The target was a thermonuclease family protein from a Solirubrobacterales bacterium. Its binding site consisted mostly of loops, with small contributions from a helix and a strand, and the binder was a nanobody (VHH).

Target sequence: MAKVDRVVDGDTAKVFVNGQDEYVRYIGIDTPESVKEGAPVECYGKEASRYNEQLLARNPQVRLVFDREKRDQYGRLLAYVYSGPILLQSELLRGGYATTLEIPPNTSKADQFAELESEAREAGRGLWSAC

Starting nanobody: DVQLQESGGGLVQAGGSLRLSCAASGSTLSDYRVGWWRQAPGKEREFVARIRRLFPTYLADSVKGRFTISIDSAENTLALQMNRLKPEDTAVYYCFAKRLNEYWGQGTQVTVSS

Computed backbone of the complex, before any changes:
């Protein structure tokens, strides 16, 4: 279990886990950029960041489920993030706040995520109509 | 996972045009945020332009109306068309690509004389 300290952007959060501060990068999705020094914010990036915050506001205790690789080259934890029964990646995709991002070997939920992205796109949700 | 190689830099008079190219290998650029940053002597690296599939192109205010960014999917190359160049556009221009990880080219020098 991990306690969310703050949302960094739509697909990244700072958490406290095992006595340490960690950054968690959500596996399988890519939200529009909302925090990049010196570069413009991407369409729907702030909306995605706010939605990530909203999903966590009711329960900042999350369960991190790892795939094959646990960390990226920056040292961030790579995880599927559950708040109770809710998988954050699924809600972000379903709402049109994210696109899929398939980076082997962490592809255990790729088919599920592709379906959710397709549903959001076909329904014109979020970024699929606003951008 | 992607290797980037810039070309097209050089010396040009103010008011002139130059086209930078960035060839990519190892992966398809259309799957990345791709763009250009530049660094002038004594300054920090600054954003110039970014293109990403499904999103509007983004240009720095200082180059809007003068620079155009595009991807040639068939050649897997990124281009920066620079028109009405000014001496303050003088810099090393870096090609940039990002998915999970960031990738950079080695840079190409652009010098604009008055």
């Amino acid at each position: 279990m991990a306690k969310v300290d703050r949302v960094v952007d739509g697909d990244t959060a700072k958490v406290f886990v095992n006595g340490q501060d960690e950054y968690v990068r959500y596996i399988g999705i890519d939200t529009p950029e909302s925090v990049k020094e010196g570069a413009p914010v991407e369409c729907y990036g702030k909306e995605a960041s706010r939605y990530n915050e909203q999903l966590l506001a009711r329960n900042p205790q999350v369960r991190l489920v790892f795939d094959r690789e646990k960390r990226d080259q920056y040292g961030r934890l790579l995880a599927y993030v559950y708040s109770g029964p809710i998988l954050l990646q699924s809600e972000l995709l379903r709402g049109g706040y994210a696109t899929t991002l398939e980076i082997p070997p962490n592809t255990s939920k790729a088919d599920q995520f592709a379906e959710l992205e397709s549903e959001a796109r076909e329904a014109g949700r979020g970024l699929w109509s606003a951008c | 996972d992607v290797q980037l190689q810039e070309s097209g830099g050089g010396l040009v008079q103010a008011g002139g045009s130059l086209r930078l190219s960035c060839a990519a290998s190892g992966s398809t650029l259309s799957d990345y945020r791709v763009g250009w940053w530049r660094q002038a002597p004594g300054k920090e690296r600054e954003f110039v332009a970014r293109i990403r599939r499904l999103f509007p192109t983004y240009l720095a205010d200082s180059v809007k109306g003068r620079f155009t960014i595009s991807i040639d999917s068939a050649e897997n190359t990124l281009a920066l068309q620079m028109n009405r160049l000014k001496p303050e556009d003088t810099a090393v221009y870096y090609c940039f690509a990002k998915r999970l990880n960031e990738y950079w080219g080695q840079g190409t020098q652009v010098t604009v004389s008055s």

Residues are numbered sequentially along each chain, not by an antibody scheme. All structures and effects described here were predicted by a structural model and, though plausible, were not verified by measurement. Each trial applied several swaps to the baseline, the best design up to that point.

## Trial 1: positions 52 and 101

The binder first received R52N and N101E. Relative to the baseline, its predicted affinity was sharply lowered. R52, in CDR2, had formed salt bridges with target D30 and E42 and a hydrogen bond to T99, while N101, in CDR3, had rested against target Q73. The variant could not be placed reliably, but removing a positive charge and adding a negative one plausibly suited this acidic site poorly.

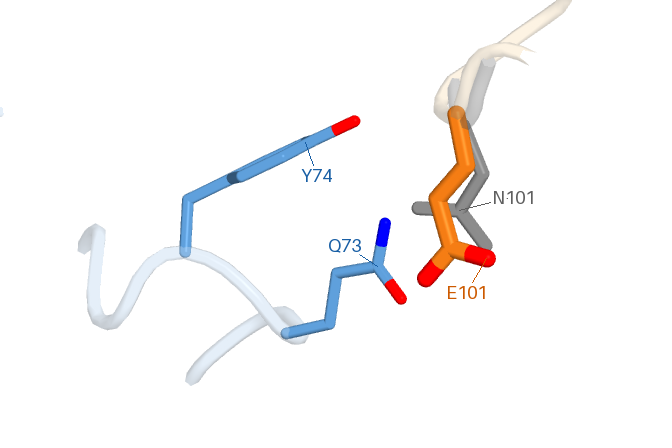
N101E beside target Q73 and Y74, with the old side chain gray, the new one orange and target residues blue. The close-ups each come from a single predicted structure, whose polar contacts are dashed; a bond that most other predictions lack is treated as absent in the text.

## Trial 2: positions 58, 98 and 99

In silico, the affinity of the Y58G, K98H and R99K variant declined relative to the baseline. Binder Y58 had lain against target P40 and E42, K98 had paired with target E33, and R99 had contacted target L101 and I103. No dependable structure emerged, although a shorter, mostly neutral histidine would be unlikely to keep the lysine's salt bridge.

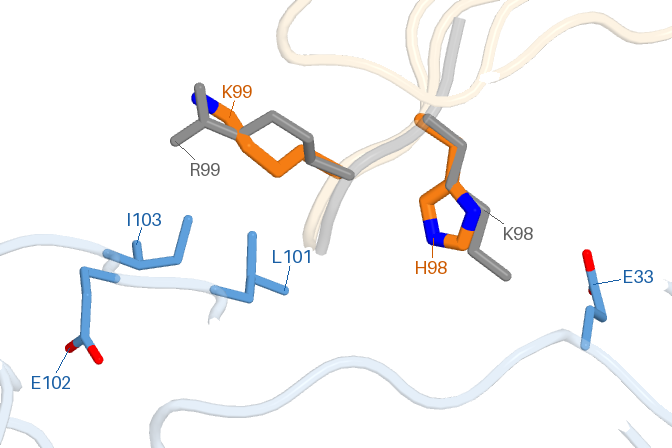
R99K and K98H with target E33, L101 and I103.

## Trial 3: positions 58 and 100

Owing to Y58P and L100V, the modelled complex weakened. Proline still met target P40 but lost the tyrosine's contact with E42 and hydrogen bond to the C43 backbone. Valine touched target I103, whereas leucine had reached R25. New contacts from binder P56 to target C43 and binder N101 to target Q73 apparently did not compensate.

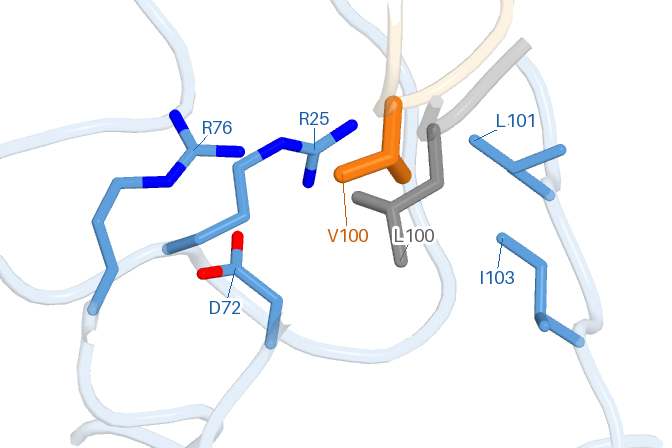
L100V with target R25, L101 and I103.

## Trial 4: positions 55 and 100

According to the model, F55N with L100M appeared to compromise binding severely. Binder F55 had packed against target P32, and L100 against target R25. The new arrangement was uncertain, but aromatic rings pack well on proline, and a small, polar asparagine was probably a poor substitute.

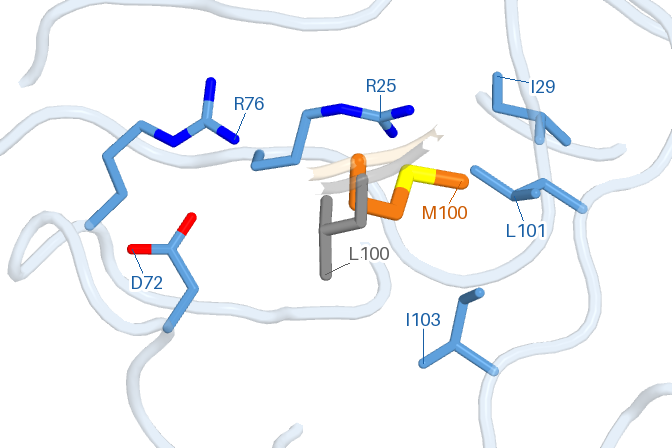
L100M, laid onto the earlier design's pose, near target R25, D72 and I103.

## Trial 5: positions 33 and 58

The R33Y and Y58F swaps seemed to hurt predicted binding greatly. R33, in CDR1, had formed salt bridges with target D30, E33 and E42 and a hydrogen bond to the T31 backbone. Tyrosine could not offer that charge, and phenylalanine at 58 lacked a hydroxyl for the target's C43 backbone. The lost charge was the likelier cause, though no reliable pose was obtained.

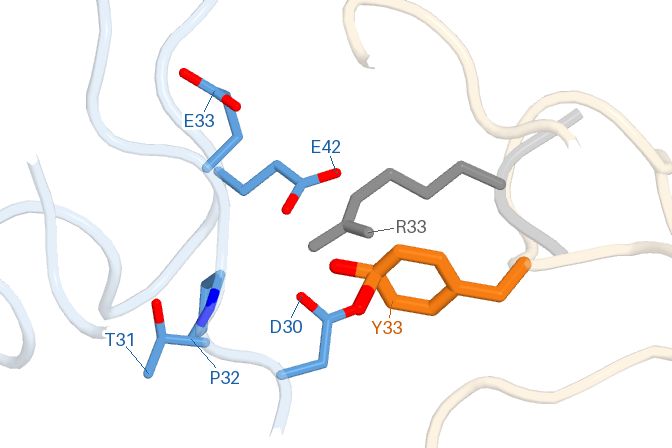
R33Y among target D30, T31, E33 and E42.

## Trial 6: positions 54 and 55

With L54N and F55Y included, the binder was expected to underperform the baseline. L54 had leaned on target W128, whereas asparagine only grazed C131. Y55 kept target P32 and added E42 and C43, but binder R52 lost its hydrogen bond to target T99. The lost nonpolar packing and hydrogen bond may have outweighed the tyrosine's gains.

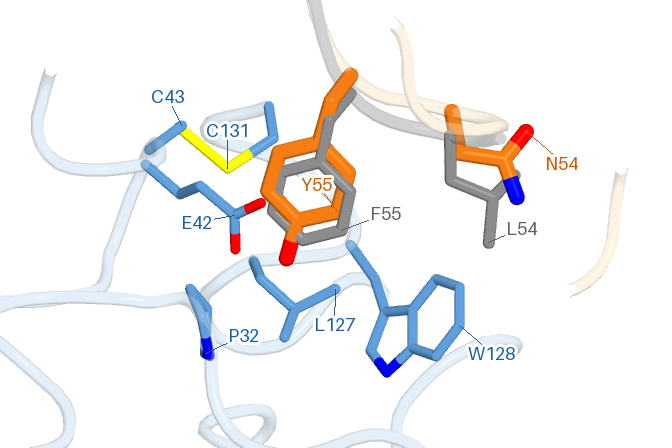
F55Y and L54N with target P32, E42, C43, W128 and C131.

## Trial 7: positions 52 and 55

Next came R52W and F55V. Relative to the baseline, computed affinity was lowered. W52 covered target D30, P32, E42 and T99 without the arginine's salt bridges or hydrogen bond, and V55 met target E42 and C43 instead of P32. Filling the space beside the carboxylates was probably less useful than pairing with their charge.

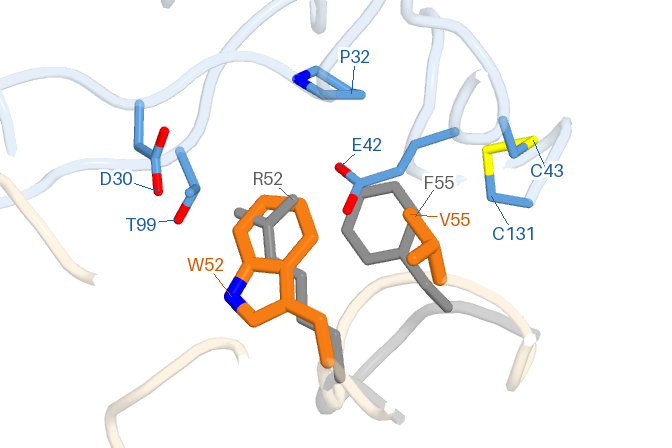
R52W and F55V with target D30, P32, E42, C43 and T99.

## Trial 8: positions 99, 100 and 101

The computed affinity of the R99I, L100D and N101W variant fell below the baseline's. I99 lost target I103 and scarcely reached target L101, while D100 exchanged target R25 for I103. W101 spread beyond target Q73 onto D72 and Y74. Any benefit from that wider contact may have been outweighed by the reduced packing at 99 and a carboxylate set against a nonpolar side chain.

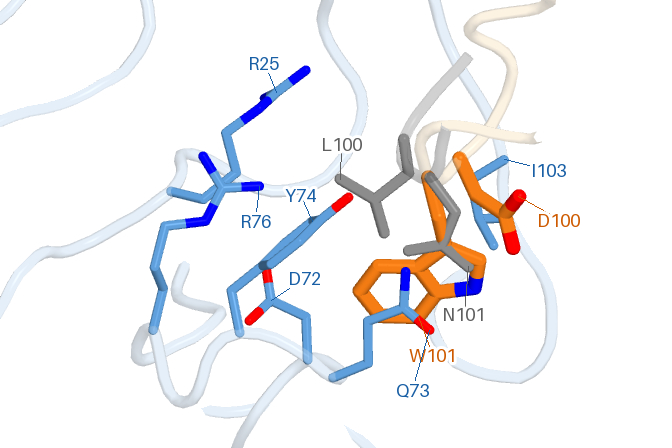
L100D and N101W with target R25, D72, Q73, Y74 and I103.

## Trial 9: positions 33, 55 and 100

As a result of R33K, F55W and L100F, the predicted complex weakened drastically. It had no trustworthy geometry to inspect. Lysine kept the charge but may not have spanned target D30, E33 and E42 as arginine's broad guanidinium group had. Alternatively, the larger rings may have crowded target P32 and R25.

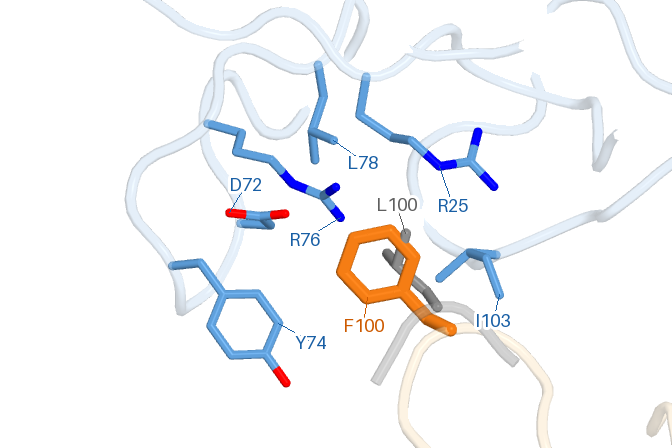
L100F near target R25, Y74 and I103.

## Trial 10: positions 54, 58 and 102

In the model, L54I, Y58A and E102Q together appeared to boost binding, and the variant became the baseline. I54 preserved the contact with target W128. A58 kept only target P40, and Q102 retained a backbone hydrogen bond to target Y74 but lost the K36 salt bridge. Elsewhere, binder R33 gained packing against target E33, and F55 against target C131. A smaller residue at 58 may have let its neighbours settle closer, since contacts at the swapped positions did not explain the gain.

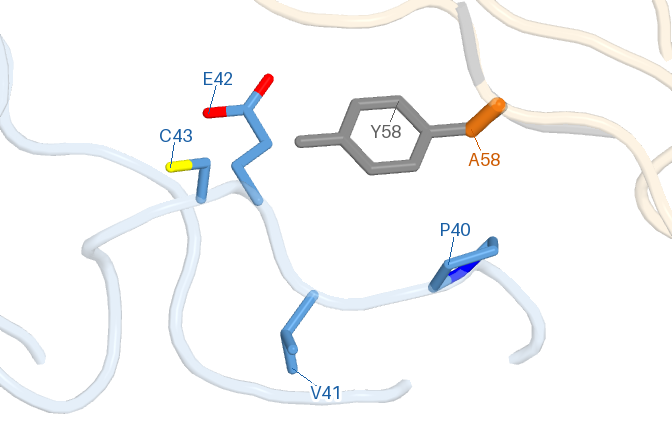
Y58A beside target P40, V41, E42 and C43.

## Trial 11: positions 33, 52 and 98

The R33G, R52A and K98N swaps seemed to do great harm to modelled binding. These binder positions had supplied salt bridges to the target's D30, E33 and E42 cluster. The variant found no convincing placement, consistent with short, neutral residues leaving much of that charge unpaired.

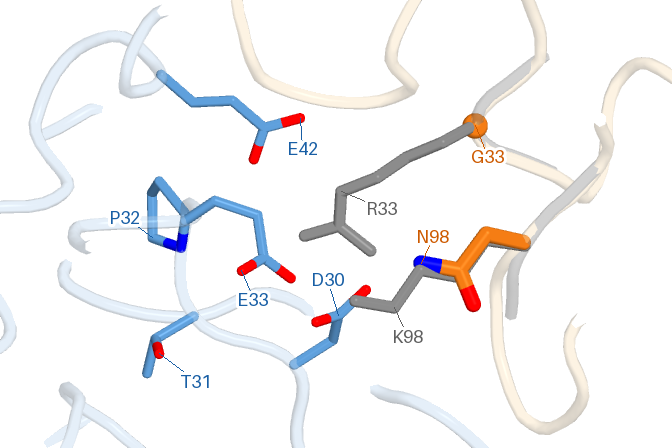
R33G and K98N, laid onto the earlier design's pose, with target D30, E33 and E42.

## Trial 12: positions 52 and 55

As long as it carried R52L and F55L, the binder was predicted to fall far short of the baseline. R52 had paired with target D30 and E42, and F55 had by now nestled among target P32, C43, L127 and C131. The new contacts could not be established, but leucine offered neither the charge nor the flat ring.

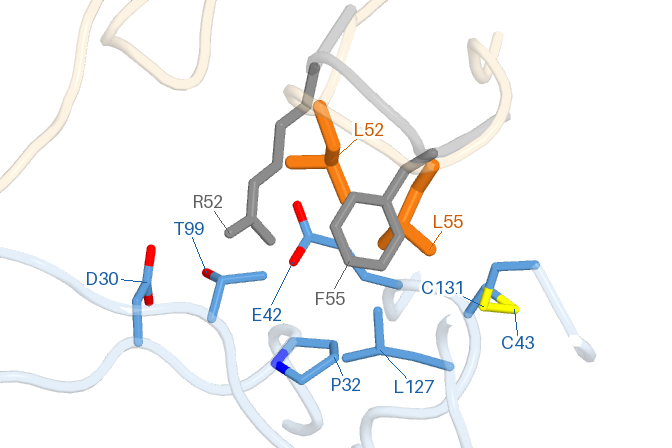
F55L and R52L, laid onto the earlier design's pose, with target D30, P32, E42 and L127.

## Trial 13: positions 101 and 102

This trial combined N101L with Q102E. Predicted affinity was raised relative to the baseline, and both swaps were carried forward. Binder L101 lay across target D72, Q73 and Y74, where asparagine had met only Q73. Binder E102 recovered its salt bridge with target K36, against which framework W37 also packed. Broader packing and the restored charge pair could each have contributed.

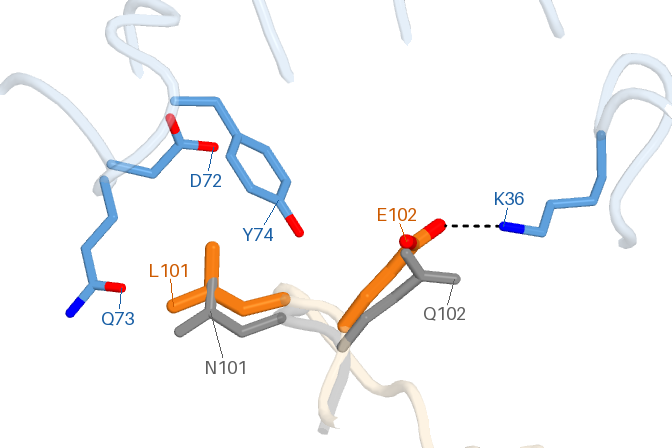
N101L and Q102E with target K36, D72, Q73 and Y74.

## Trial 14: positions 34 and 58

In silico, the V34A and A58Y variant's affinity dropped below the baseline's. Where A58 had only brushed target P40, tyrosine regained P40, E42 and the C43 backbone hydrogen bond, but binder F55 lost target L127. Neither residue at 34 touched the target steadily. The tyrosine may have shifted CDR2, or A34 may have loosened the nanobody's own packing.

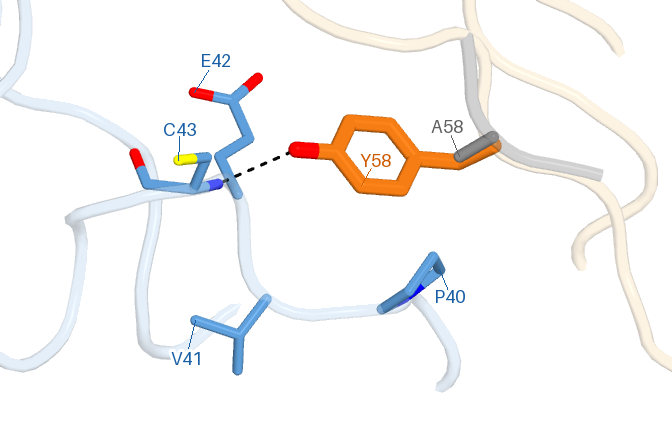
A58Y beside target P40, E42 and C43.

## Trial 15: positions 58 and 101

Owing to A58Y and L101E, the computed complex weakened greatly. This time tyrosine contacted only target P40. Binder E101 kept target Q73 and Y74 and formed a hydrogen bond to the Q73 backbone, but lost contact with D72, possibly through repulsion between the carboxylates.

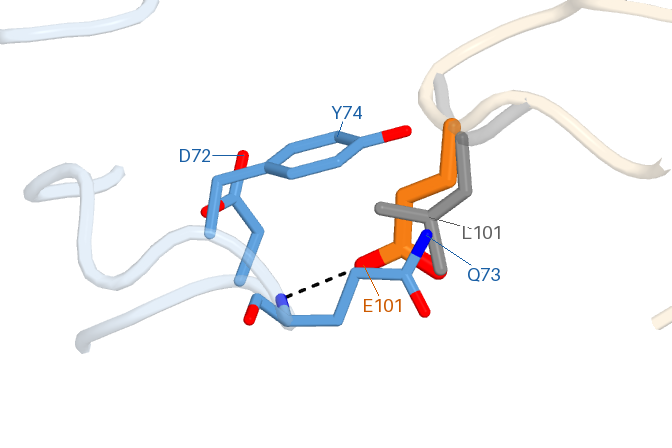
L101E with target D72, Q73 and Y74.

## The resulting design

The best design came from trial 13 and differed from the start by L54I, Y58A and N101L. It was predicted to bind far better than the starting nanobody, with moderate confidence in the modelled interface.

Final sequence: DVQLQESGGGLVQAGGSLRLSCAASGSTLSDYRVGWWRQAPGKEREFVARIRRIFPTALADSVKGRFTISIDSAENTLALQMNRLKPEDTAVYYCFAKRLLEYWGQGTQVTVSS

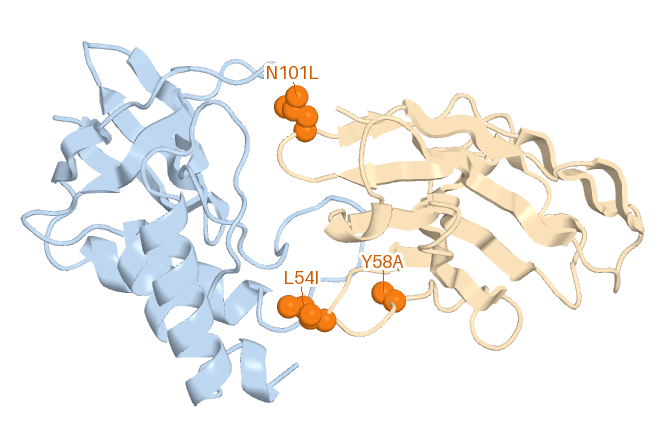
The final complex, with the target pale blue, the binder pale orange and side chains that differ from the start as orange spheres.

Because swaps were always combined, preferences at single positions remained inferences. The predictions chiefly favored positive charge facing target D30, E33 and E42, supplied by binder R33, R52 and K98 alongside the unvaried R50. Around this core they favored an aliphatic residue at 54 against target W128, phenylalanine at 55 against target P32 and its neighbours, and a small alanine at 58. Framework W37 and F47, also unvaried, supported the target loop from K36 to P40.

In CDR3, the favored pattern was a long arginine at 99, leucine at 100 against target R25, leucine at 101 across target D72 to Y74, and glutamate at 102 opposite target K36. The predictions argued against a polar residue at 54, an acidic one at 100 or 101, and replacing binder R33, R52, F55 or K98, even with a similar side chain.